Mutating a helical minibinder against a Cytophagales globin

A phenylalanine on a helix, flanked by charged side chains, was the most distinctive residue of this site on a globin domain-containing protein from Cytophagales. A minibinder of 66 residues lay across the site with two helices. Every structure and binding outcome described here was computed, and none was measured.

The target sequence, possibly one domain of the full protein: MNSQEIELVRNSWANVLLHRDEAGNIFYKTLFGLSPEVRDLFKTDLKTQNQKLMSSITLIVTKLNKLDNIQQEVHFLAKRHLNYQVKPEYFDAFGQAFITMLATTFEKFDQWTPAMENAWLKVYRLVSEAMIEALD

The starting binder: SRRDALLESALEVADYYAQSGADKAEQIPGDSPEDREERLRIVDRGLAKAERYLENVLDEIEREEQ

In silico complex, binder last:
């Protein structure tokens, strides 16, 4: 990722954190609407799950300038969030819910752009590929 | 493991910094573009603190694993 893409992701993440409870509600509502069977994977309450989601993304954002050296952190996140019931095909629903959360948050202010979407898709693709590899 | 325990503890501290920034930003009244920009600046400072803390912990882990 280039410096402009990294800055777009970092600045937009600050915006999401300003509205973190609403963002979490959008994410989980979208995810469970896309894949109702995924609901069984969440053993703790959604408030706790949202805190883990937000802190995990903050860790990824911290490593944006070193994404080619993020594998150990992604393995930690995989162990923290994934169990044997998580299947690779669920990552399509996770990604769609994640992008919907961002788009919905920023479209309220006419601030969702193709450049922001492309930058976040690059982050999600790299992280999700590494998480799927960690399932092996 | 020691790495996982350190990262888990660090994520809790980083979340505290980010949440503290969000809480302070919510105390700023008003609906103007300037009010929104001030709220975002406050959240960004909290995020920057969280990022610096995480970077320090990650650097420490790397030093210990050499």
């Amino acid at each position: 990722m280039n410096s402009q893409e990294i800055e777009l992701v970092r600045n937009s993440w600050a915006n999401v954190l300003l509205h973190r409870d609403e963002a979490g509600n959008i994410f989980y509502k979208t995810l469970f609407g896309l894949s109702p069977e995924v609901r069984d994977l969440f053993k703790t309450d959604l408030k706790t799950q949202n805190q883990k989601l937000m802190s995990s993304i903050t860790l990824i954002v911290t490593k944006l300038n070193k994404l080619d050296n993020i594998q150990q952190e992604v393995h930690f996140l995989a162990k923290r969030h994934l169990n044997y019931q998580v299947k690779p095909e669920y990552f399509d629903a996770f990604g769609q819910a994640f992008i919907t959360m961002l788009a919905t948050t920023f479209e309220k202010f006419d601030q969702w752009t193709p450049a922001m979407e492309n930058a976040w898709l690059k982050v999600y693709r790299l992280v999700s590929e590494a998480m799927i590899e960690a399932l092996d | 493991s020691r790495r996982d325990a350190l990262l888990e503890s660090a994520l809790e501290v980083a979340d505290y910094y980010a949440q503290s920034g969000a809480d302070k930003a919510e105390q700023i009244p008003g609906d103007s573009p300037e009010d929104r920009e001030e709220r975002l600046r406050i959240v960004d400072r909290g995020l920057a603190k969280a990022e610096r803390y995480l970077e320090n912990v990650l650097d420490e882990i790397e030093r210990e694993e050499q």

In the starting model, D4, L7 and L11 of the binder's first helix gathered around that phenylalanine, target F76. Along the same helix, R3, D4, E8 and D15 formed salt bridges with target E73, K79, R80 and R20, respectively. The second helix laid L40, V43 and L47 along the target stretch from R10 to L18, and L54 and L58 along the stretch from T58 to K63. A script chose the mutations, and each variant was built on and compared with the best design so far, the incumbent.

With L11I, the variant was predicted to bind less well than the incumbent. Binder L11 had sat among target S55, L59, F76 and R80, and the isoleucine variant could not be placed on the target with confidence. Isoleucine has the same volume as leucine but branches next to the backbone, so this spot probably depended on shape as well as hydrophobicity.

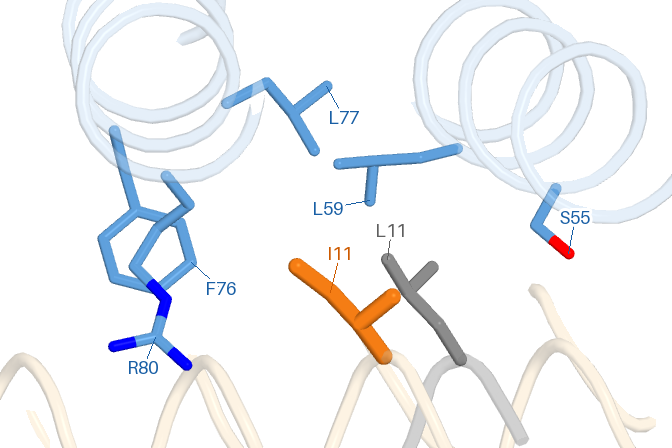
L11I among target S55, L59, F76, L77 and R80, with the old side chain gray, the new one orange and target residues blue. Throughout, dashed lines are the polar contacts of just the one model drawn; the description keeps to bonds found in a majority of the models.

Q19E with D44Q appeared to compromise predicted binding severely. On the first helix, Q19 had leaned on target R20 and hydrogen-bonded to it, while D44 on the second only grazed target A14. No reliable complex emerged for the variant. A glutamate near an arginine looks attractive on paper, so the old contacts offered no easy explanation, and neither mutation could be blamed alone.

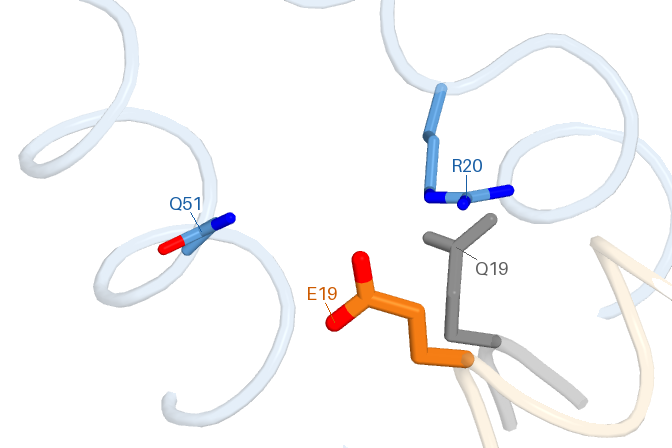
Q19E with target R20 and Q51.

E8M with E51T was a large predicted loss for binding. Binder E8 had paired with target R80, and E51 on the second helix had paired with target R10 while resting against T62. The variant had no dependable pose. Removing an acidic partner for a target arginine from each helix at once may have cost more than methionine and threonine could return.

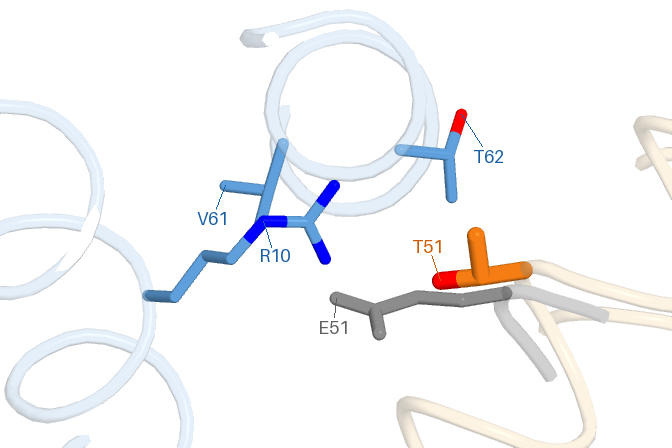
E51T with target R10, V61 and T62.

Introducing A22L and E51K left the incumbent the better predicted binder. A22, on the first helix, had only brushed target L17, and E51 had held its salt bridge to target R10. The variant's placement was uncertain, but a lysine could have been repelled by that arginine, and a leucine might have been too bulky for the alanine's place.

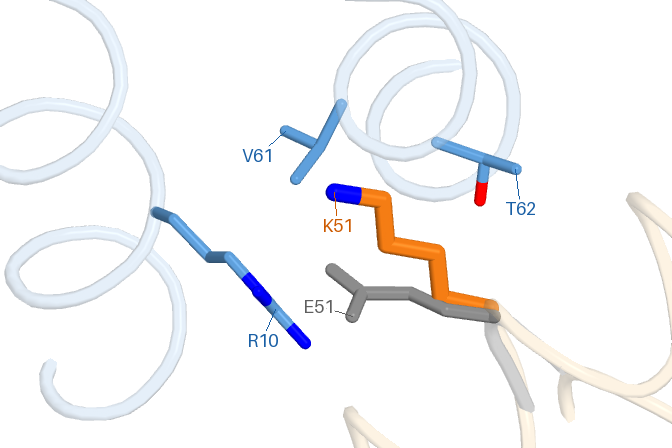
E51K, laid onto the earlier design's pose, with target R10, V61 and T62.

In the calculations, R3Y with D15E appeared to weaken binding greatly. Binder R3 had hydrogen-bonded to target Q72 and paired with E73, while binder D15 had paired with target R20. No trustworthy model showed what replaced those contacts. Tyrosine gave up a positive charge and glutamate lengthened an acidic side chain, and either could have unsettled the first helix.

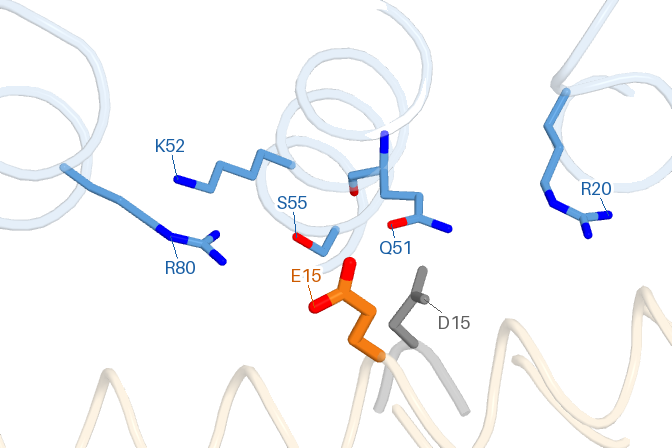
D15E with target R20, Q51, K52, S55 and R80.

S9P was a predicted gain for binding, and this variant became the incumbent. Neither serine nor proline at this first-helix position kept any lasting contact with the target. Elsewhere, binder E8 came to rest against target F76, and binder L40 exchanged target L18 for A14. Proline usually strains a helix, so a small change in helix geometry may have reseated the binder, though the contacts did not establish the cause.

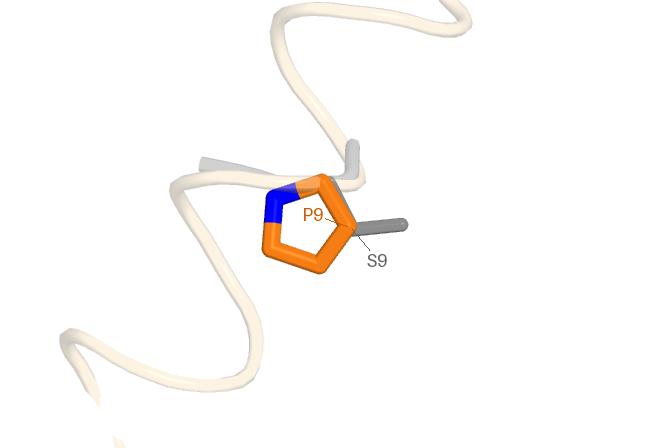
S9P, with no target residue close enough to be drawn.

Once D44N was added, the new incumbent was expected to remain the better binder. In the S9P design, D44 formed a salt bridge with target R10, whereas asparagine merely skimmed target A14. Binder L47 and E51 also lost their packing against R10. Because the two side chains are nearly the same size, the charge was probably what mattered, perhaps by holding the arginine against the second helix.

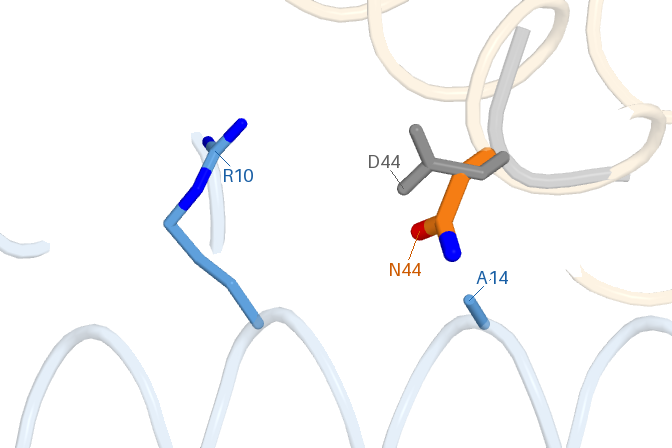
D44N with target R10 and A14.

D15E on its own appeared to damage predicted binding badly. The aspartate had bridged to target R20 and lain against target S55, and with glutamate the binder found no convincing position. The charge was unchanged, which suggested that one extra methylene was enough to spoil the fit. It might also have accounted for the earlier result with R3Y.

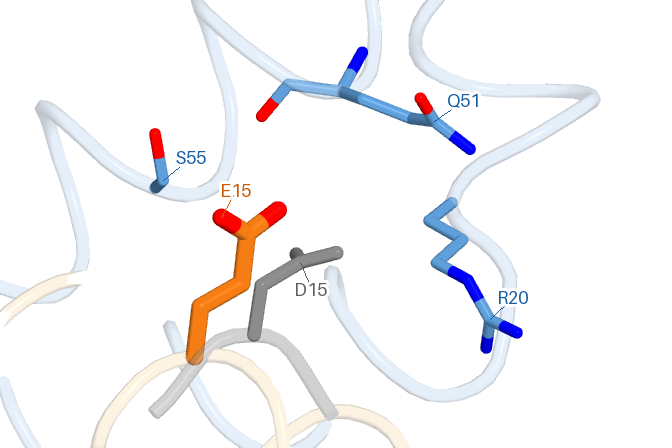
D15E with target R20, Q51 and S55.

D15H with R39K was a heavy loss for modelled binding. Before the change, D15 had engaged target R20 and S55, and R39 on the second helix had touched target L18. The new interface was too uncertain to read. Histidine, bulkier and mostly neutral, seemed a poor partner for an arginine, although the lysine could have contributed too.

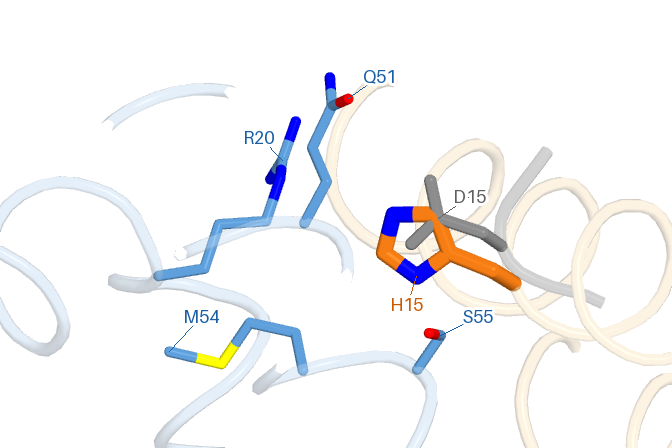
D15H with target R20, Q51, M54 and S55.

With V43A and E51I in place, the variant was predicted to outperform the incumbent by a wide margin, and both mutations were carried forward. V43 had contacted target A14, L17 and L18, of which alanine kept only L18. Isoleucine gave up the salt bridge at position 51 but lay against target R10 and T62. Binder A22 gained target L18, while binder R39, L47 and E55 eased away from target L18, L17 and T62, respectively. The smaller residue at 43 may have let the helices settle around L18, and isoleucine may have suited the arginine's aliphatic stem and the threonine's methyl group. The credit could not be divided between them.

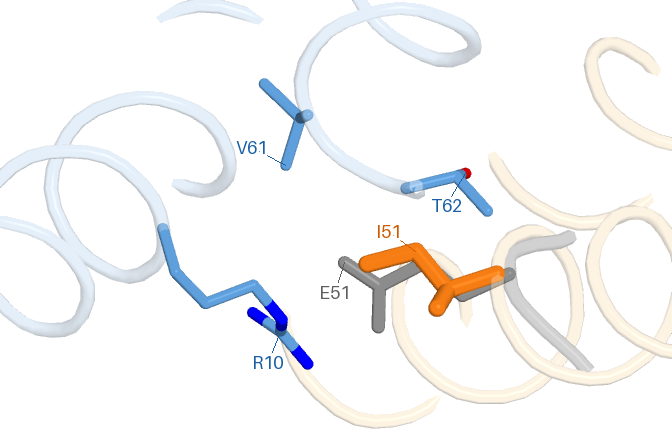
E51I with target R10, V61 and T62.

According to the models, R3N appeared to compromise binding. Near the start of the first helix, R3 had run alongside target Q72 to pair with target E73. Asparagine scarcely reached Q72 and made no salt bridge, so the position seemed to need length, positive charge or both.

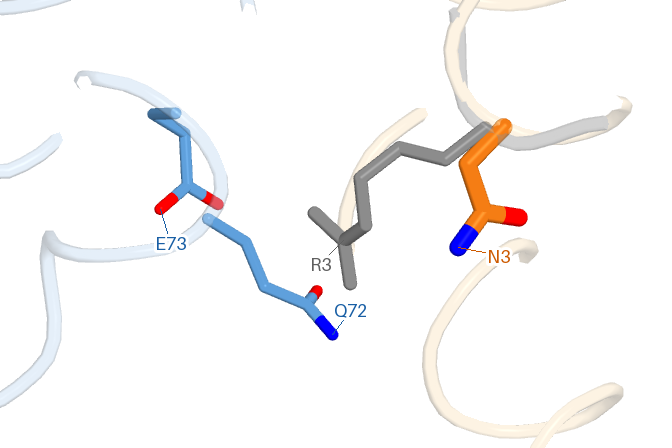
R3N with target Q72 and E73.

D15E with A43I was a large computed loss for binding. In the incumbent, D15 paired with target R20 and A43 nestled against target L18, but the variant gave no credible arrangement. Since D15E had already been very costly alone, this said little about isoleucine at 43.

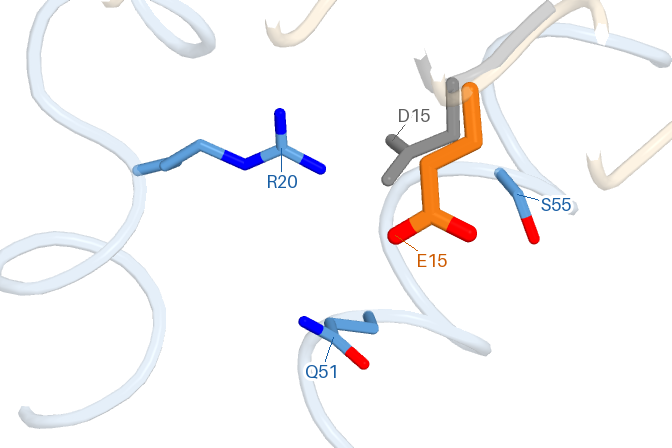
D15E beside target R20, Q51 and S55.

Bringing in A43Y and I51Y left the incumbent far ahead in predicted binding. A43 had contacted target L18 and I51 target R10 and T62, and with the tyrosines the binder could not be seated reliably. Large rings on the contact face of the second helix probably crowded the target, though either one might have been responsible.

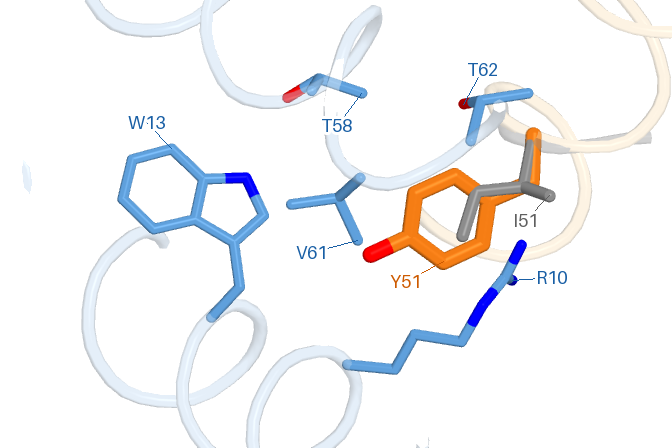
I51Y with target R10, W13, T58, V61 and T62.

R39M with L47Y appeared to reduce computed binding sharply. R39 had been marginally in touch with target L18, and methionine made no consistent contact. L47 had rested on target W13 and A14; tyrosine kept those, reached target R10 and L17, and hydrogen-bonded to the R10 backbone. Binder E55 and D59 even gained salt bridges to target R10 and K66. However, binder L40, I51 and L54 lost their packing with target A14, R10 and L59, respectively. The ring may have levered the second helix out of its hydrophobic seat, a cost that the new polar contacts did not seem to repay.

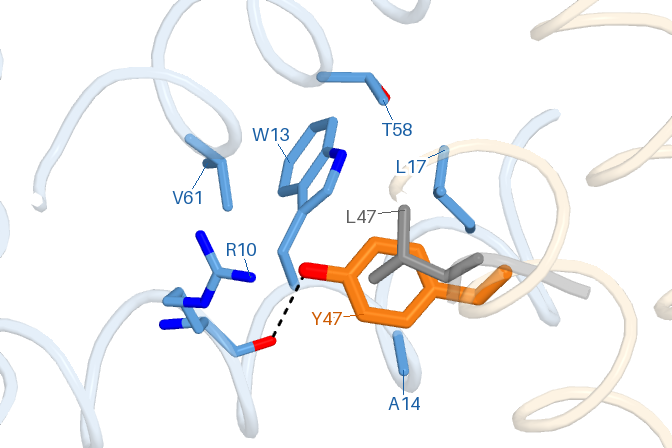
L47Y with target R10, W13, A14, L17, T58 and V61.

R3Q was a major predicted loss for binding. Glutamine lost the arginine's salt bridge to target E73 and kept only a glancing contact with target Q72, although binder E65 picked up a hydrogen bond to Q72. Glutamine is longer than asparagine yet was no remedy, which pointed to the charge pair as the important feature.

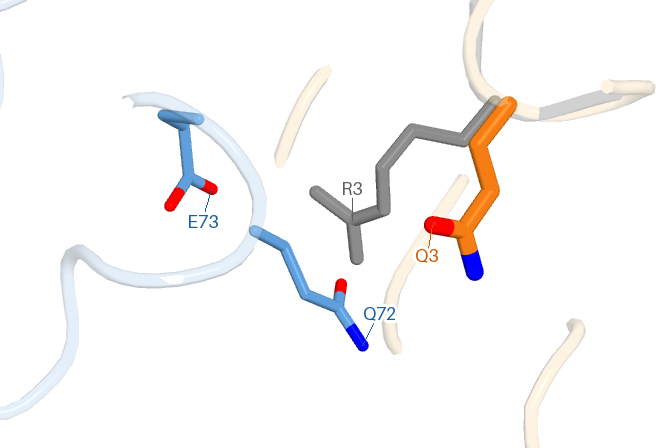
R3Q with target Q72 and E73.

Against the variant carrying D4E and I51E, the incumbent was modelled as much the better binder. E4 kept the aspartate's contacts with target F76 and K79. E51 still touched target R10 and T62 and restored the salt bridge to R10. Binder E55 regained target T62, while binder E8 slipped off target F76. These contacts hardly explained so large a drop. The result fitted a preference for isoleucine at 51, but the longer acid at 4 could also have disturbed the packing around F76.

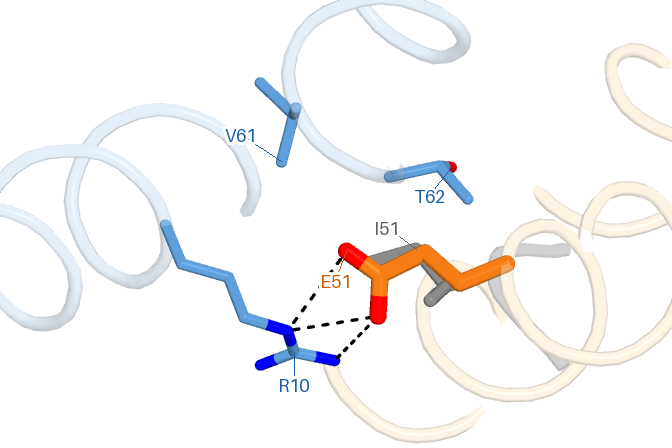
I51E with target R10, V61 and T62.

In the predictions, E65K appeared to impair binding greatly. E65, at the end of the second helix, had no stable contact with the target, and lysine only grazed target Q72. Far away, binder A22 lost target L18. The local contacts did not account for the result; the charge reversal may have altered interactions within the binder.

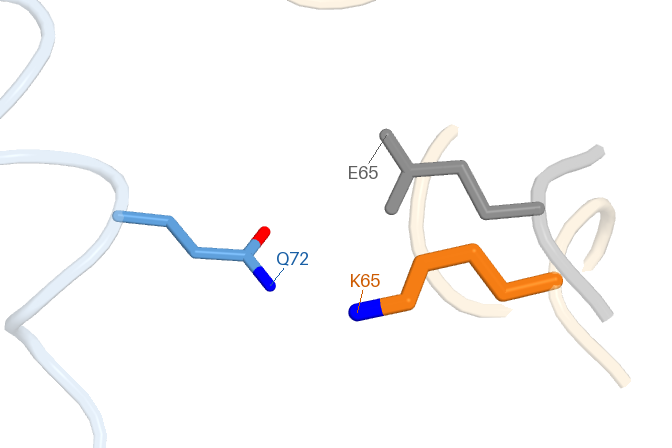
E65K with target Q72.

A18P with A43K was a steep loss for expected binding. Binder A18 had sat at the fringe of target L17 and R20, and A43 against target L18. The variant's pose was unresolved. Proline may have distorted the first helix between D15 and Q19, both partners of target R20, and lysine would have brought length and charge to a small hydrophobic contact.

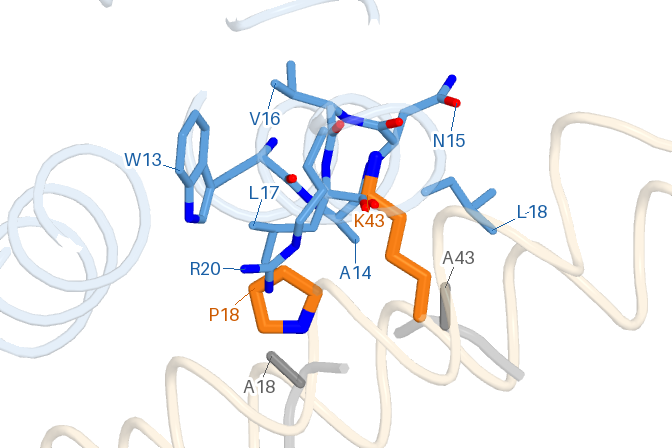
A43K and A18P, laid onto the earlier design's pose, with target W13, A14, N15, V16, L17, L18 and R20.

With E55Q and I61L, the variant was predicted to outperform the incumbent, and both mutations were kept. On the second helix, E55 had lightly touched target T62, and glutamine brushed both T62 and K66. Neither isoleucine nor leucine at 61 engaged the target steadily. Binder L11 gained packing against target S55, and binder L47 against target L17, so the benefit was probably an indirect improvement in seating, from either mutation or both.

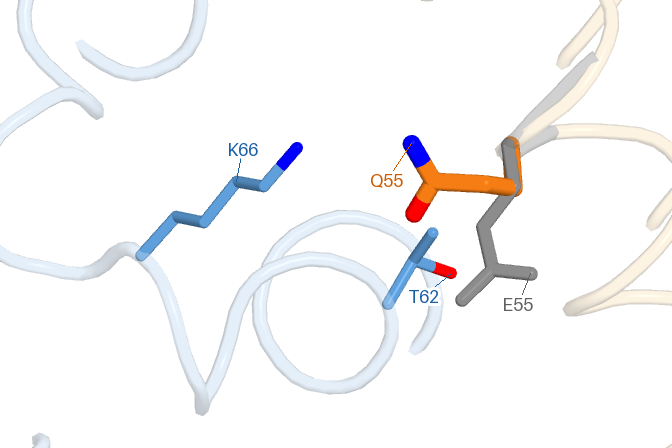
E55Q with target T62 and K66.

That variant, carrying S9P, V43A, E51I, E55Q and I61L, was the best overall. Its interface was modelled with confidence, and it was predicted to bind far better than the starting design.

The final binder: SRRDALLEPALEVADYYAQSGADKAEQIPGDSPEDREERLRIADRGLAKAIRYLQNVLDELEREEQ

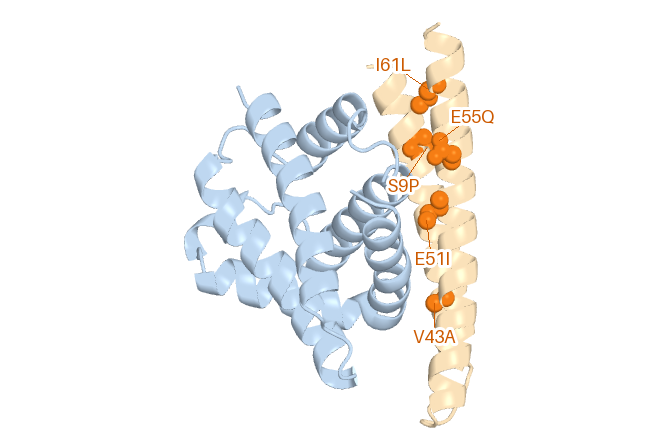
The whole final complex, with the target pale blue, the binder pale orange and the side chains that differ from the start as orange spheres.

For this target, the predictions favored a hydrophobic contact face bordered by well-placed charges. On the binder's first helix, that meant leucines at 7 and 11 against target F76, acids at 4 and 8 for target K79 and R80, arginine at 3 for target E73, and aspartate at 15 with glutamine at 19 for target R20. On the second, it meant leucines at 40, 47, 54 and 58 and aspartate at 44 for target R10. Alanine at 43 and isoleucine at 51 were favored as a pair, as were glutamine at 55 and leucine at 61, and proline helped at 9, off the contact face.

Single mutations argued against neutral amides at binder positions 3 and 44, isoleucine at 11, a longer acid at 15 and lysine at 65. Paired mutations argued, less directly, against bulky residues at 43, tyrosine at 47 or 51 and proline at 18. Throughout, the predictions seemed to favor side chains of the size that kept both helices seated over those that simply added contacts.